A nanobody against a Bradyrhizobium AMP-binding protein

The target was an AMP-binding protein from an unclassified Bradyrhizobium, possibly a single domain of it, with this sequence: MSEKHNPYDVGLDKCPANFLPLTPLSFLSRTAAVYPDLTSTIYGDRSFTWAQVHERCKRFASYLRWHGVGAGDTVAAMLPNVPAMNELHFSVPMVGAALNALNVRLDPPSIAFQLDHGGAKIILVDPEFAGVITDALAQMTGPKPFVIDVDDAAFKGGKRIGEI

The starting nanobody, numbered sequentially rather than by an antibody scheme, was: QVQLVESGGGLVQAGGSLRLSCAASGRTEDILWMGWFRQAPGKERESVAAIIPEGFFKHYADSVKGRFTISRDNSKNTVYLQMNSLKPEDTAVYYCAAFLDDDDDDGEPYDYWGQGTQVTVSS

In silico complex, binder last:
Amino acid sequence: MSEKHNPYDVGLDKCPANFLPLTPLSFLSRTAAVYPDLTSTIYGDRSFTWAQVHERCKRFASYLRWHGVGAGDTVAAMLPNVPAMNELHFSVPMVGAALNALNVRLDPPSIAFQLDHGGAKIILVDPEFAGVITDALAQMTGPKPFVIDVDDAAFKGGKRIGEI
Amino acid sequence: QVQLVESGGGLVQAGGSLRLSCAASGRTEDILWMGWFRQAPGKERESVAAIIPEGFFKHYADSVKGRFTISRDNSKNTVYLQMNSLKPEDTAVYYCAAFLDDDDDDGEPYDYWGQGTQVTVSS
Repeated sequence: MSEKHNPYDVGLDKCPANFLPLTPLSFLSRTAAVYPDLTSTIYGDRSFTWAQVHERCKRFASYLRWHGVGAGDTVAAMLPNVPAMNELHFSVPMVGAALNALNVRLDPPSIAFQLDHGGAKIILVDPEFAGVITDALAQMTGPKPFVIDVDDAAFKGGKRIGEI
Repeated sequence: QVQLVESGGGLVQAGGSLRLSCAASGRTEDILWMGWFRQAPGKERESVAAIIPEGFFKHYADSVKGRFTISRDNSKNTVYLQMNSLKPEDTAVYYCAAFLDDDDDDGEPYDYWGQGTQVTVSS
């Protein structure tokens, strides 16, 4: 029986498993269990172990779940290469949603199109991009995502969208 | 296992400001995220603002964006809500809430709520 002896196809058949919130065994969860104290992320003079990254990802995933984010939903992000951007690649799949990591060079009409077309429920914004995202949100025709500010200590002097 | 104490509510004229505080005690290390919620008479409780510890992620309800600011002082486990440009429709009981990881739950609640603080905005 090739189906019973092909583990790579078990979860890929058109069965309920493709639509279950079976978070695929997360690379992060296994790595944090096996190597909890190894350094995972270095950003400037900050470092995080795999256990710390896993915990940070679980915290944000809990918040996403509380907002009802799950399978079929999209979370957008316009962030520079900061720890939060990397961590979204784990947090968003933890709840079964898809991440749309927006190209940081996009202009407001292009961002508005992607947010409308992709149906983003949430967008994470670094203060560096607050202006372009504000303009993009004003150009959207569909339901606007709610905005989550990423308060990166490296950014100073800008306005966060939640404060506008 | 978590206690939340709100303060800072009161009566204020429209256009005024108030700052709410929420001090958390007990098992505060287990808190995943915190938020402010409000309930006006005859309405359902609604989210106002949320913050994940370390302050990297914040969210605001559309009705308060640009007027309210959530912040946290991790050394005191205190969350603040700065409310500016207050409107009569902001009148409500404001609640602080903390949400914990339920993976190690031994029958305890995963969400804890304060008793609330009244905010009244007069026209």

All structures and all effects of sequence changes were computed predictions, not measurements.

The first variant made the binder edit Gly107→Leu in CDR3, where glycine had no lasting contact with the target. The predicted binding outlook was positive. Leu107 rested against target Met94, and binder Glu108 gained a salt bridge to target Arg65. The added hydrophobic contact may have anchored the loop. This variant became the incumbent, the best design so far and the basis for further edits until something outdid it.

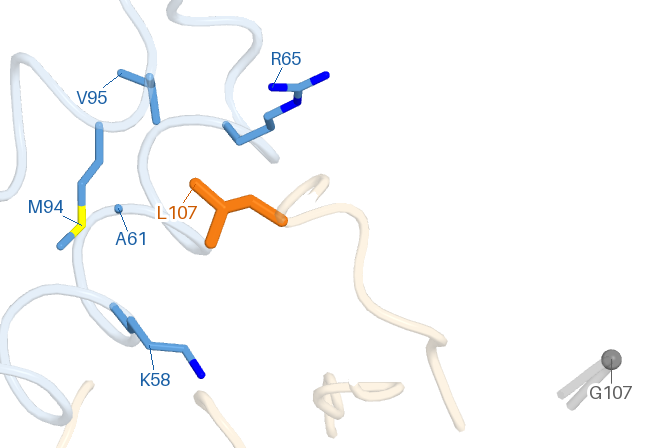
Gly107→Leu near target Arg65 and Met94, with the old binder laid onto the new pose, the old side chain gray, the new one orange and target residues blue. Dashes in these pictures mark polar contacts in a single prediction; the text goes by what most predictions agree on, which may be fewer bonds.

Phe99→Trp enlarged a CDR3 ring that lay against Trp66 on a target helix. After this edit, predicted affinity was level with the incumbent's. Tryptophan kept the same partner, and binder His59 gained a hydrogen bond to the backbone of target Val147, without evident benefit. Like every tie, this edit was not carried forward.

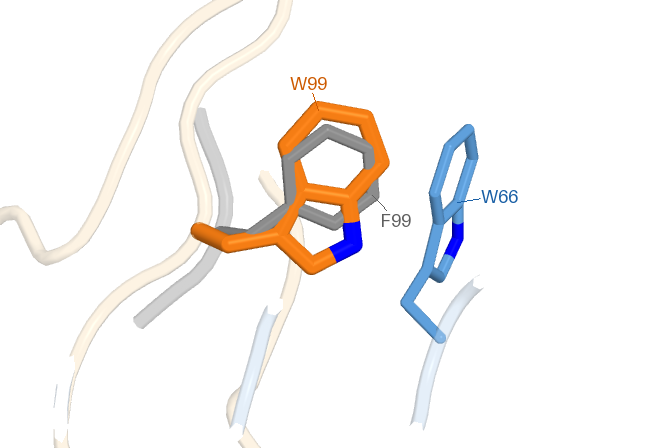
Phe99→Trp beside target Trp66.

Phe56→Ser changed a CDR2 residue that touched target Asp152 and shared a backbone hydrogen bond with target Asp151. Relative to the incumbent, the variant was predicted to bind about equally well. Serine kept the backbone bond and hydrogen-bonded to Asp152, suggesting that the ring was dispensable.

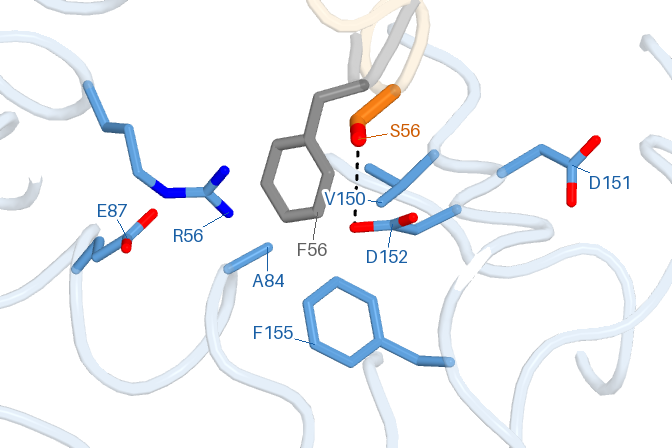
Phe56→Ser near target Asp151 and Asp152.

Phe99→Tyr added a hydroxyl to the binder ring facing target Trp66. The modelled interaction was essentially unaffected. Tyrosine held the same contact, so any of these three aromatic side chains seemed adequate.

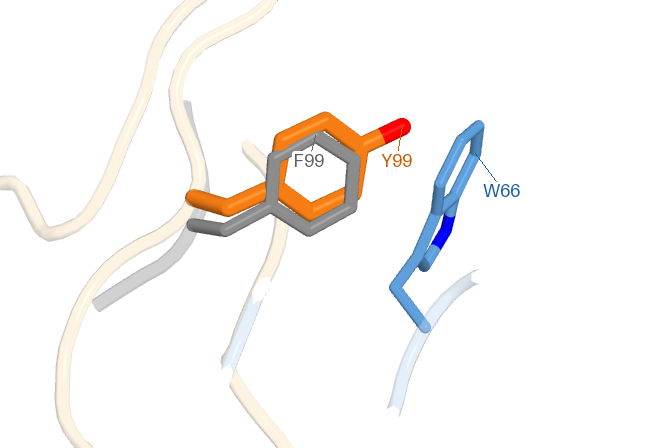
Phe99→Tyr beside target Trp66.

Lys58→Phe altered a CDR2 residue whose backbone bonded to that of Asp149, on a target strand. The predicted outlook was neutral. The bond survived and the ring met target Asp151, while binder Phe56 lost target Asp152. Main-chain pairing can tolerate very different side chains, which probably explained the tie.

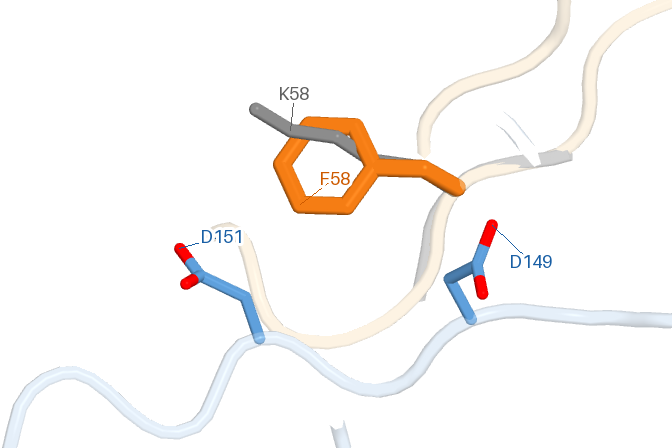
Lys58→Phe with target Asp149 and Asp151.

Asp101→Gly removed a CDR3 carboxylate that formed a salt bridge with the target's Lys58. Computed affinity stayed on a par with the incumbent's. Glycine made no persistent contact, though binder Leu107 reached target Ala61. Salt bridges compete with water, and this one apparently added little.

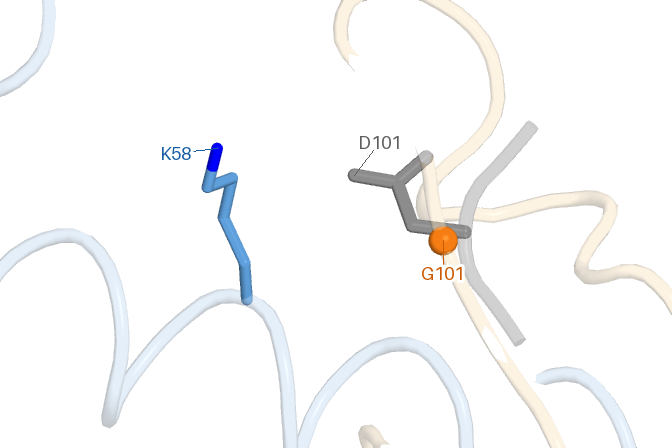
Asp101→Gly near target Lys58.

Phe57→Arg replaced a CDR2 ring nestled among target Phe60, Ala84, Leu124, Ile148 and Val150. The variant was predicted to bind worse than the incumbent. Arginine left that pocket for target Asp149, ending up close to the like-charged target Arg160, and binder Phe56 lost its backbone bond to target Asp151. Vacating a hydrophobic pocket was the likely main cost.

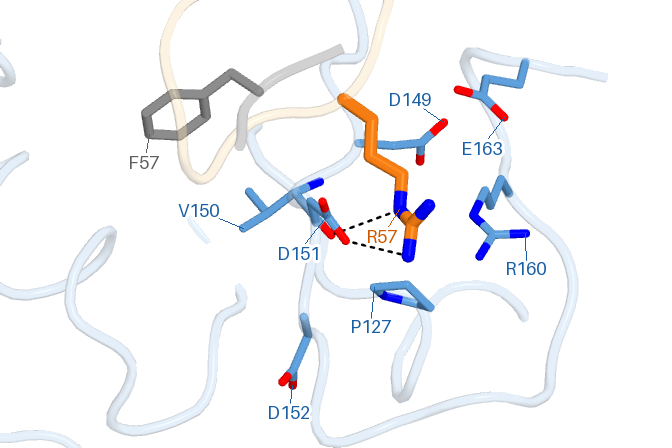
Phe57→Arg near target Asp149, Val150 and Arg160.

Ile31→Leu and Phe56→Tyr came together. In CDR1, Ile31 only grazed target Arg59, while Phe56 adjoined target Asp151 and Asp152. The predicted interaction was little changed. Leu31 bonded through its backbone to Arg59, and Tyr56 added a hydrogen bond to target Arg56 and contact with target Ala84. More contacts did not by themselves make a better design.

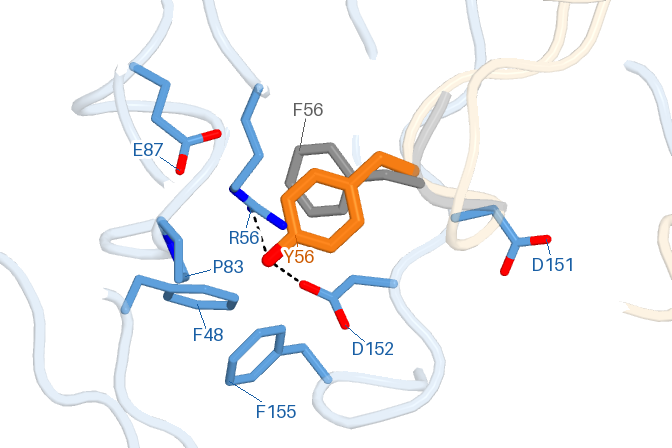
Phe56→Tyr near target Arg56, Asp151 and Asp152.

Leu107→Glu put a charge on the CDR3 position that leaned against target Met94. The predicted outlook was negative. Glutamate found no stable partner, the binder moved on the target, and binder Glu108 lost its bridge to target Arg65. With glycine and glutamate both trailing leucine, a hydrophobic anchor seemed the best explanation.

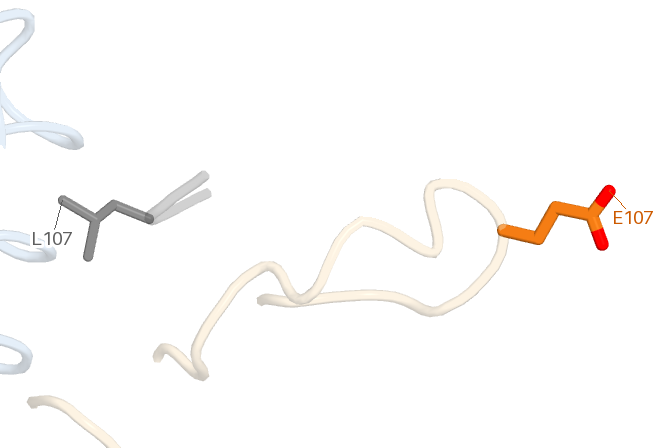
Leu107→Glu, with the old binder laid onto the new pose and no target residue close enough to draw.

Glu54→Gly removed a CDR2 side chain that formed salt bridges with target Arg46 and Arg56. Afterward, predicted affinity matched the incumbent's. Glycine kept neither bridge, so these charge pairs also appeared expendable.

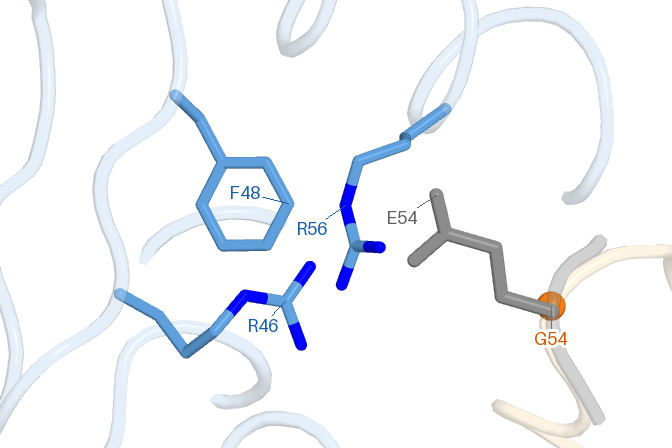
Glu54→Gly near target Arg46 and Arg56.

Phe57→Val and Phe99→Leu swapped two binder rings for smaller aliphatic groups, one in the pocket by target Phe60 and the other against target Trp66. Relative to the incumbent, predicted binding was far worse. The binder could not be placed reliably, so no new contacts could be read. Both hydrophobic sites may have been underfilled, but the pair did not reveal each edit's share.

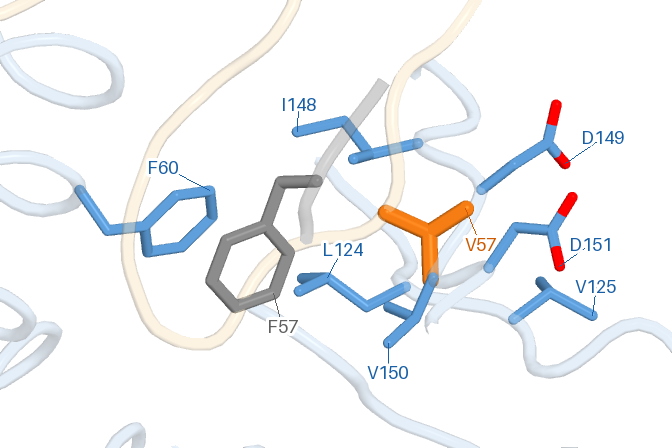
Phe57→Val near target Phe60, Leu124, Ile148 and Val150, with the variant laid onto the earlier design's pose.

Leu32→Val and Phe56→Gly trimmed CDR1 and CDR2. Leu32 had touched target Arg59 and Ser62, and Phe56 had lain beside target Asp151 and Asp152. The modelled interaction was about as good as before. The binder settled differently, with Val32 retaining only Arg59 and Gly56 keeping the backbone bond to Asp151. That bond evidently needed no side chain.

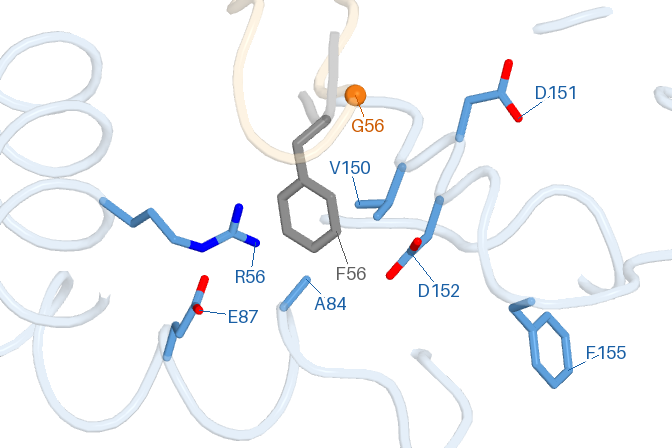
Phe56→Gly near target Asp151 and Asp152.

Glu54→Asn and Phe56→Met changed the CDR2 residues facing target Arg46 and Arg56, and target Asp151 and Asp152, respectively. The predicted outlook was neutral. Asn54 merely brushed Arg56, while Met56 touched target Ala84 and preserved the backbone bond. Both positions again looked permissive.

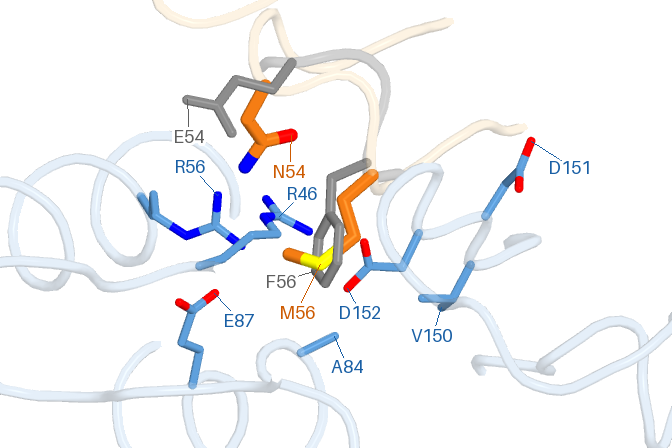
Glu54→Asn and Phe56→Met near target Arg56, Ala84 and Asp151.

Leu32→Val on its own shortened the CDR1 side chain against target Arg59 and Ser62. Predicted affinity remained comparable to the incumbent's. Valine gave up Ser62, and binder Ile52 and Pro53 lost Arg59, which instead bonded to the backbone of binder Ile31. These changes may have offset one another.

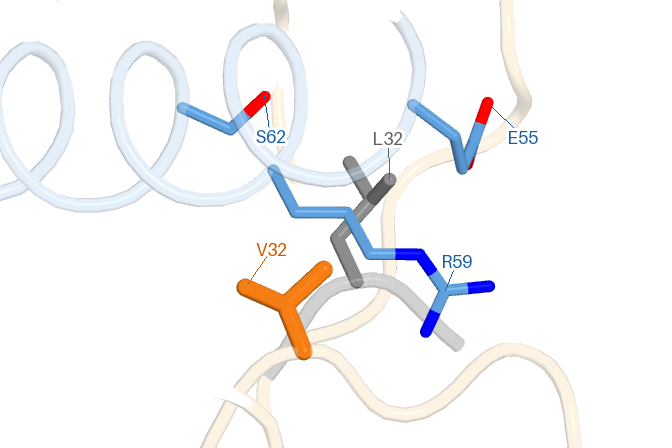
Leu32→Val beside target Arg59 and Ser62.

Ile31→Gly in CDR1 and Pro53→Ser in CDR2 altered two neighbors of target Arg59, which the isoleucine skimmed and the proline pressed against. The variant was predicted to bind much like the incumbent. Both replacements made only glancing contact with Arg59, and binder Pro109 reached target Trp66. Close packing around that arginine seemed optional.

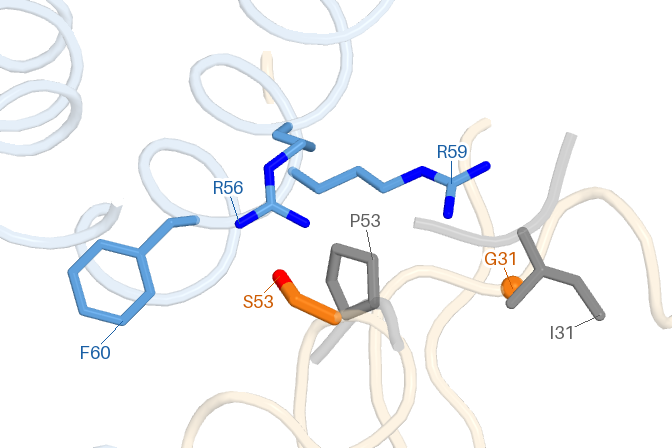
Ile31→Gly and Pro53→Ser near target Arg59.

Trp33→Phe shrank a CDR1 ring that lay against Ser62, Tyr63 and Trp66 of the target helix. The predicted interaction benefited. Phenylalanine kept Tyr63 and Trp66 as the binder repositioned. Binder Lys58 gained a salt bridge to target Asp151 and binder Ile31 a backbone bond to target Arg59, while binder Phe37 and Ala50 lost their helix contacts. The smaller ring perhaps allowed better overall seating, and this variant became the incumbent.

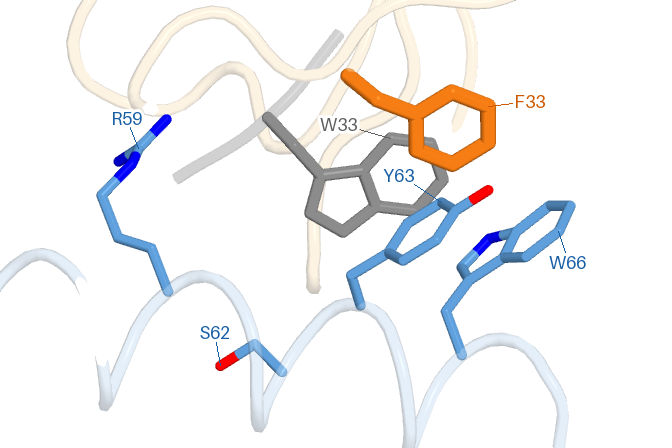
Trp33→Phe beside target Ser62, Tyr63 and Trp66.

Phe99→Leu, now alone and on the new incumbent, replaced the CDR3 ring against target Trp66. The predicted outlook was negative. Leucine still touched Trp66, but binder Leu32 and Asp101 both lost target Ser62. Since tyrosine and tryptophan had been tolerated, a broad aromatic face probably supported this region better.

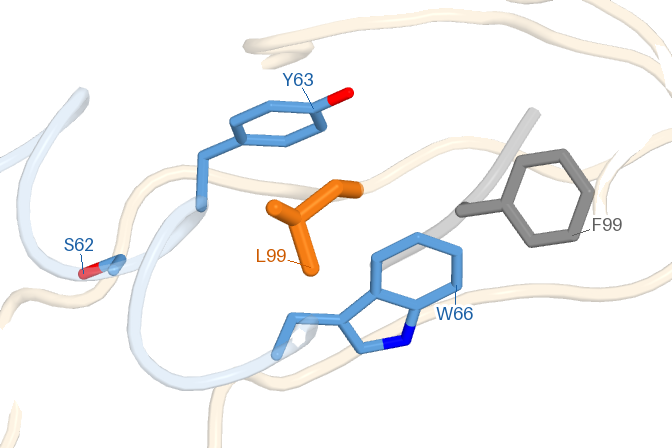
Phe99→Leu near target Ser62, Tyr63 and Trp66.

Gly55→Leu and Phe57→Tyr both fell in CDR2, where Gly55 had no consistent target contact and Phe57 filled the hydrophobic pocket. After these edits, the binder showed a large predicted gain in affinity over the incumbent. Leu55 lay against target Arg56 and Phe60, while Tyr57 kept all of phenylalanine's pocket partners. Leucine plausibly extended the hydrophobic patch, but neither edit was tested alone, so the credit belonged to the pair. Both were kept.

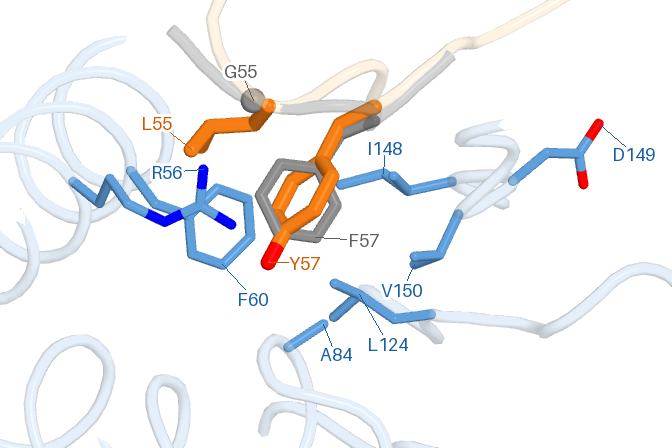
Gly55→Leu and Phe57→Tyr among target Arg56, Phe60, Ala84, Leu124, Ile148 and Val150.

That variant was the best overall, carrying Trp33→Phe, Gly55→Leu, Phe57→Tyr and Gly107→Leu. Its interface was modelled with confidence, and it was predicted to bind far better than the starting design. Its sequence was: QVQLVESGGGLVQAGGSLRLSCAASGRTEDILFMGWFRQAPGKERESVAAIIPELFYKHYADSVKGRFTISRDNSKNTVYLQMNSLKPEDTAVYYCAAFLDDDDDDLEPYDYWGQGTQVTVSS

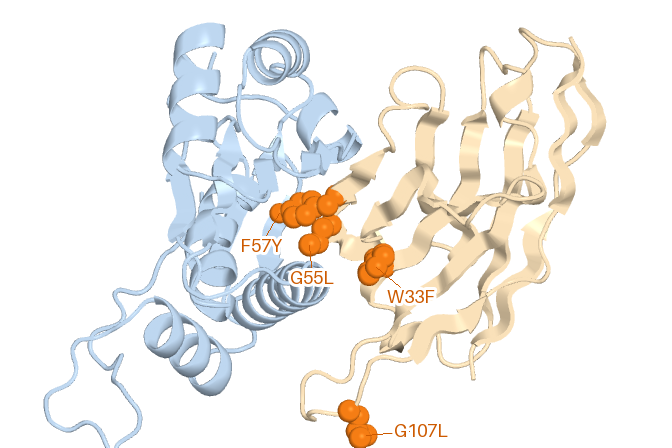
The whole final complex, with the target pale blue, the binder pale orange and the side chains that differ from the start as orange spheres.

For this target, the predictions favored two hydrophobic sites joined to a run of backbone hydrogen bonds. The pocket of target Phe60, Ala84, Leu124, Ile148 and Val150 suited an aromatic residue at binder position 57, best seen as tyrosine together with leucine at 55. The helix face bearing target Tyr63 and Trp66 suited phenylalanine over tryptophan at binder 33, and an aromatic ring at binder 99. Binder positions 56 and 58 paired their backbones with target Asp151 and Asp149 and tolerated other side chains. Leucine was favored at binder 107, although its contact with target Met94 was not evident in the final model.

The predictions disfavored arginine at binder 57, glutamate at 107 and leucine at 99, and especially the combined loss of the rings at 57 and 99. The salt bridges from binder 54 and 101 could each be removed at little predicted cost, so fitting the hydrophobic sites appeared to matter more than keeping those charge pairs.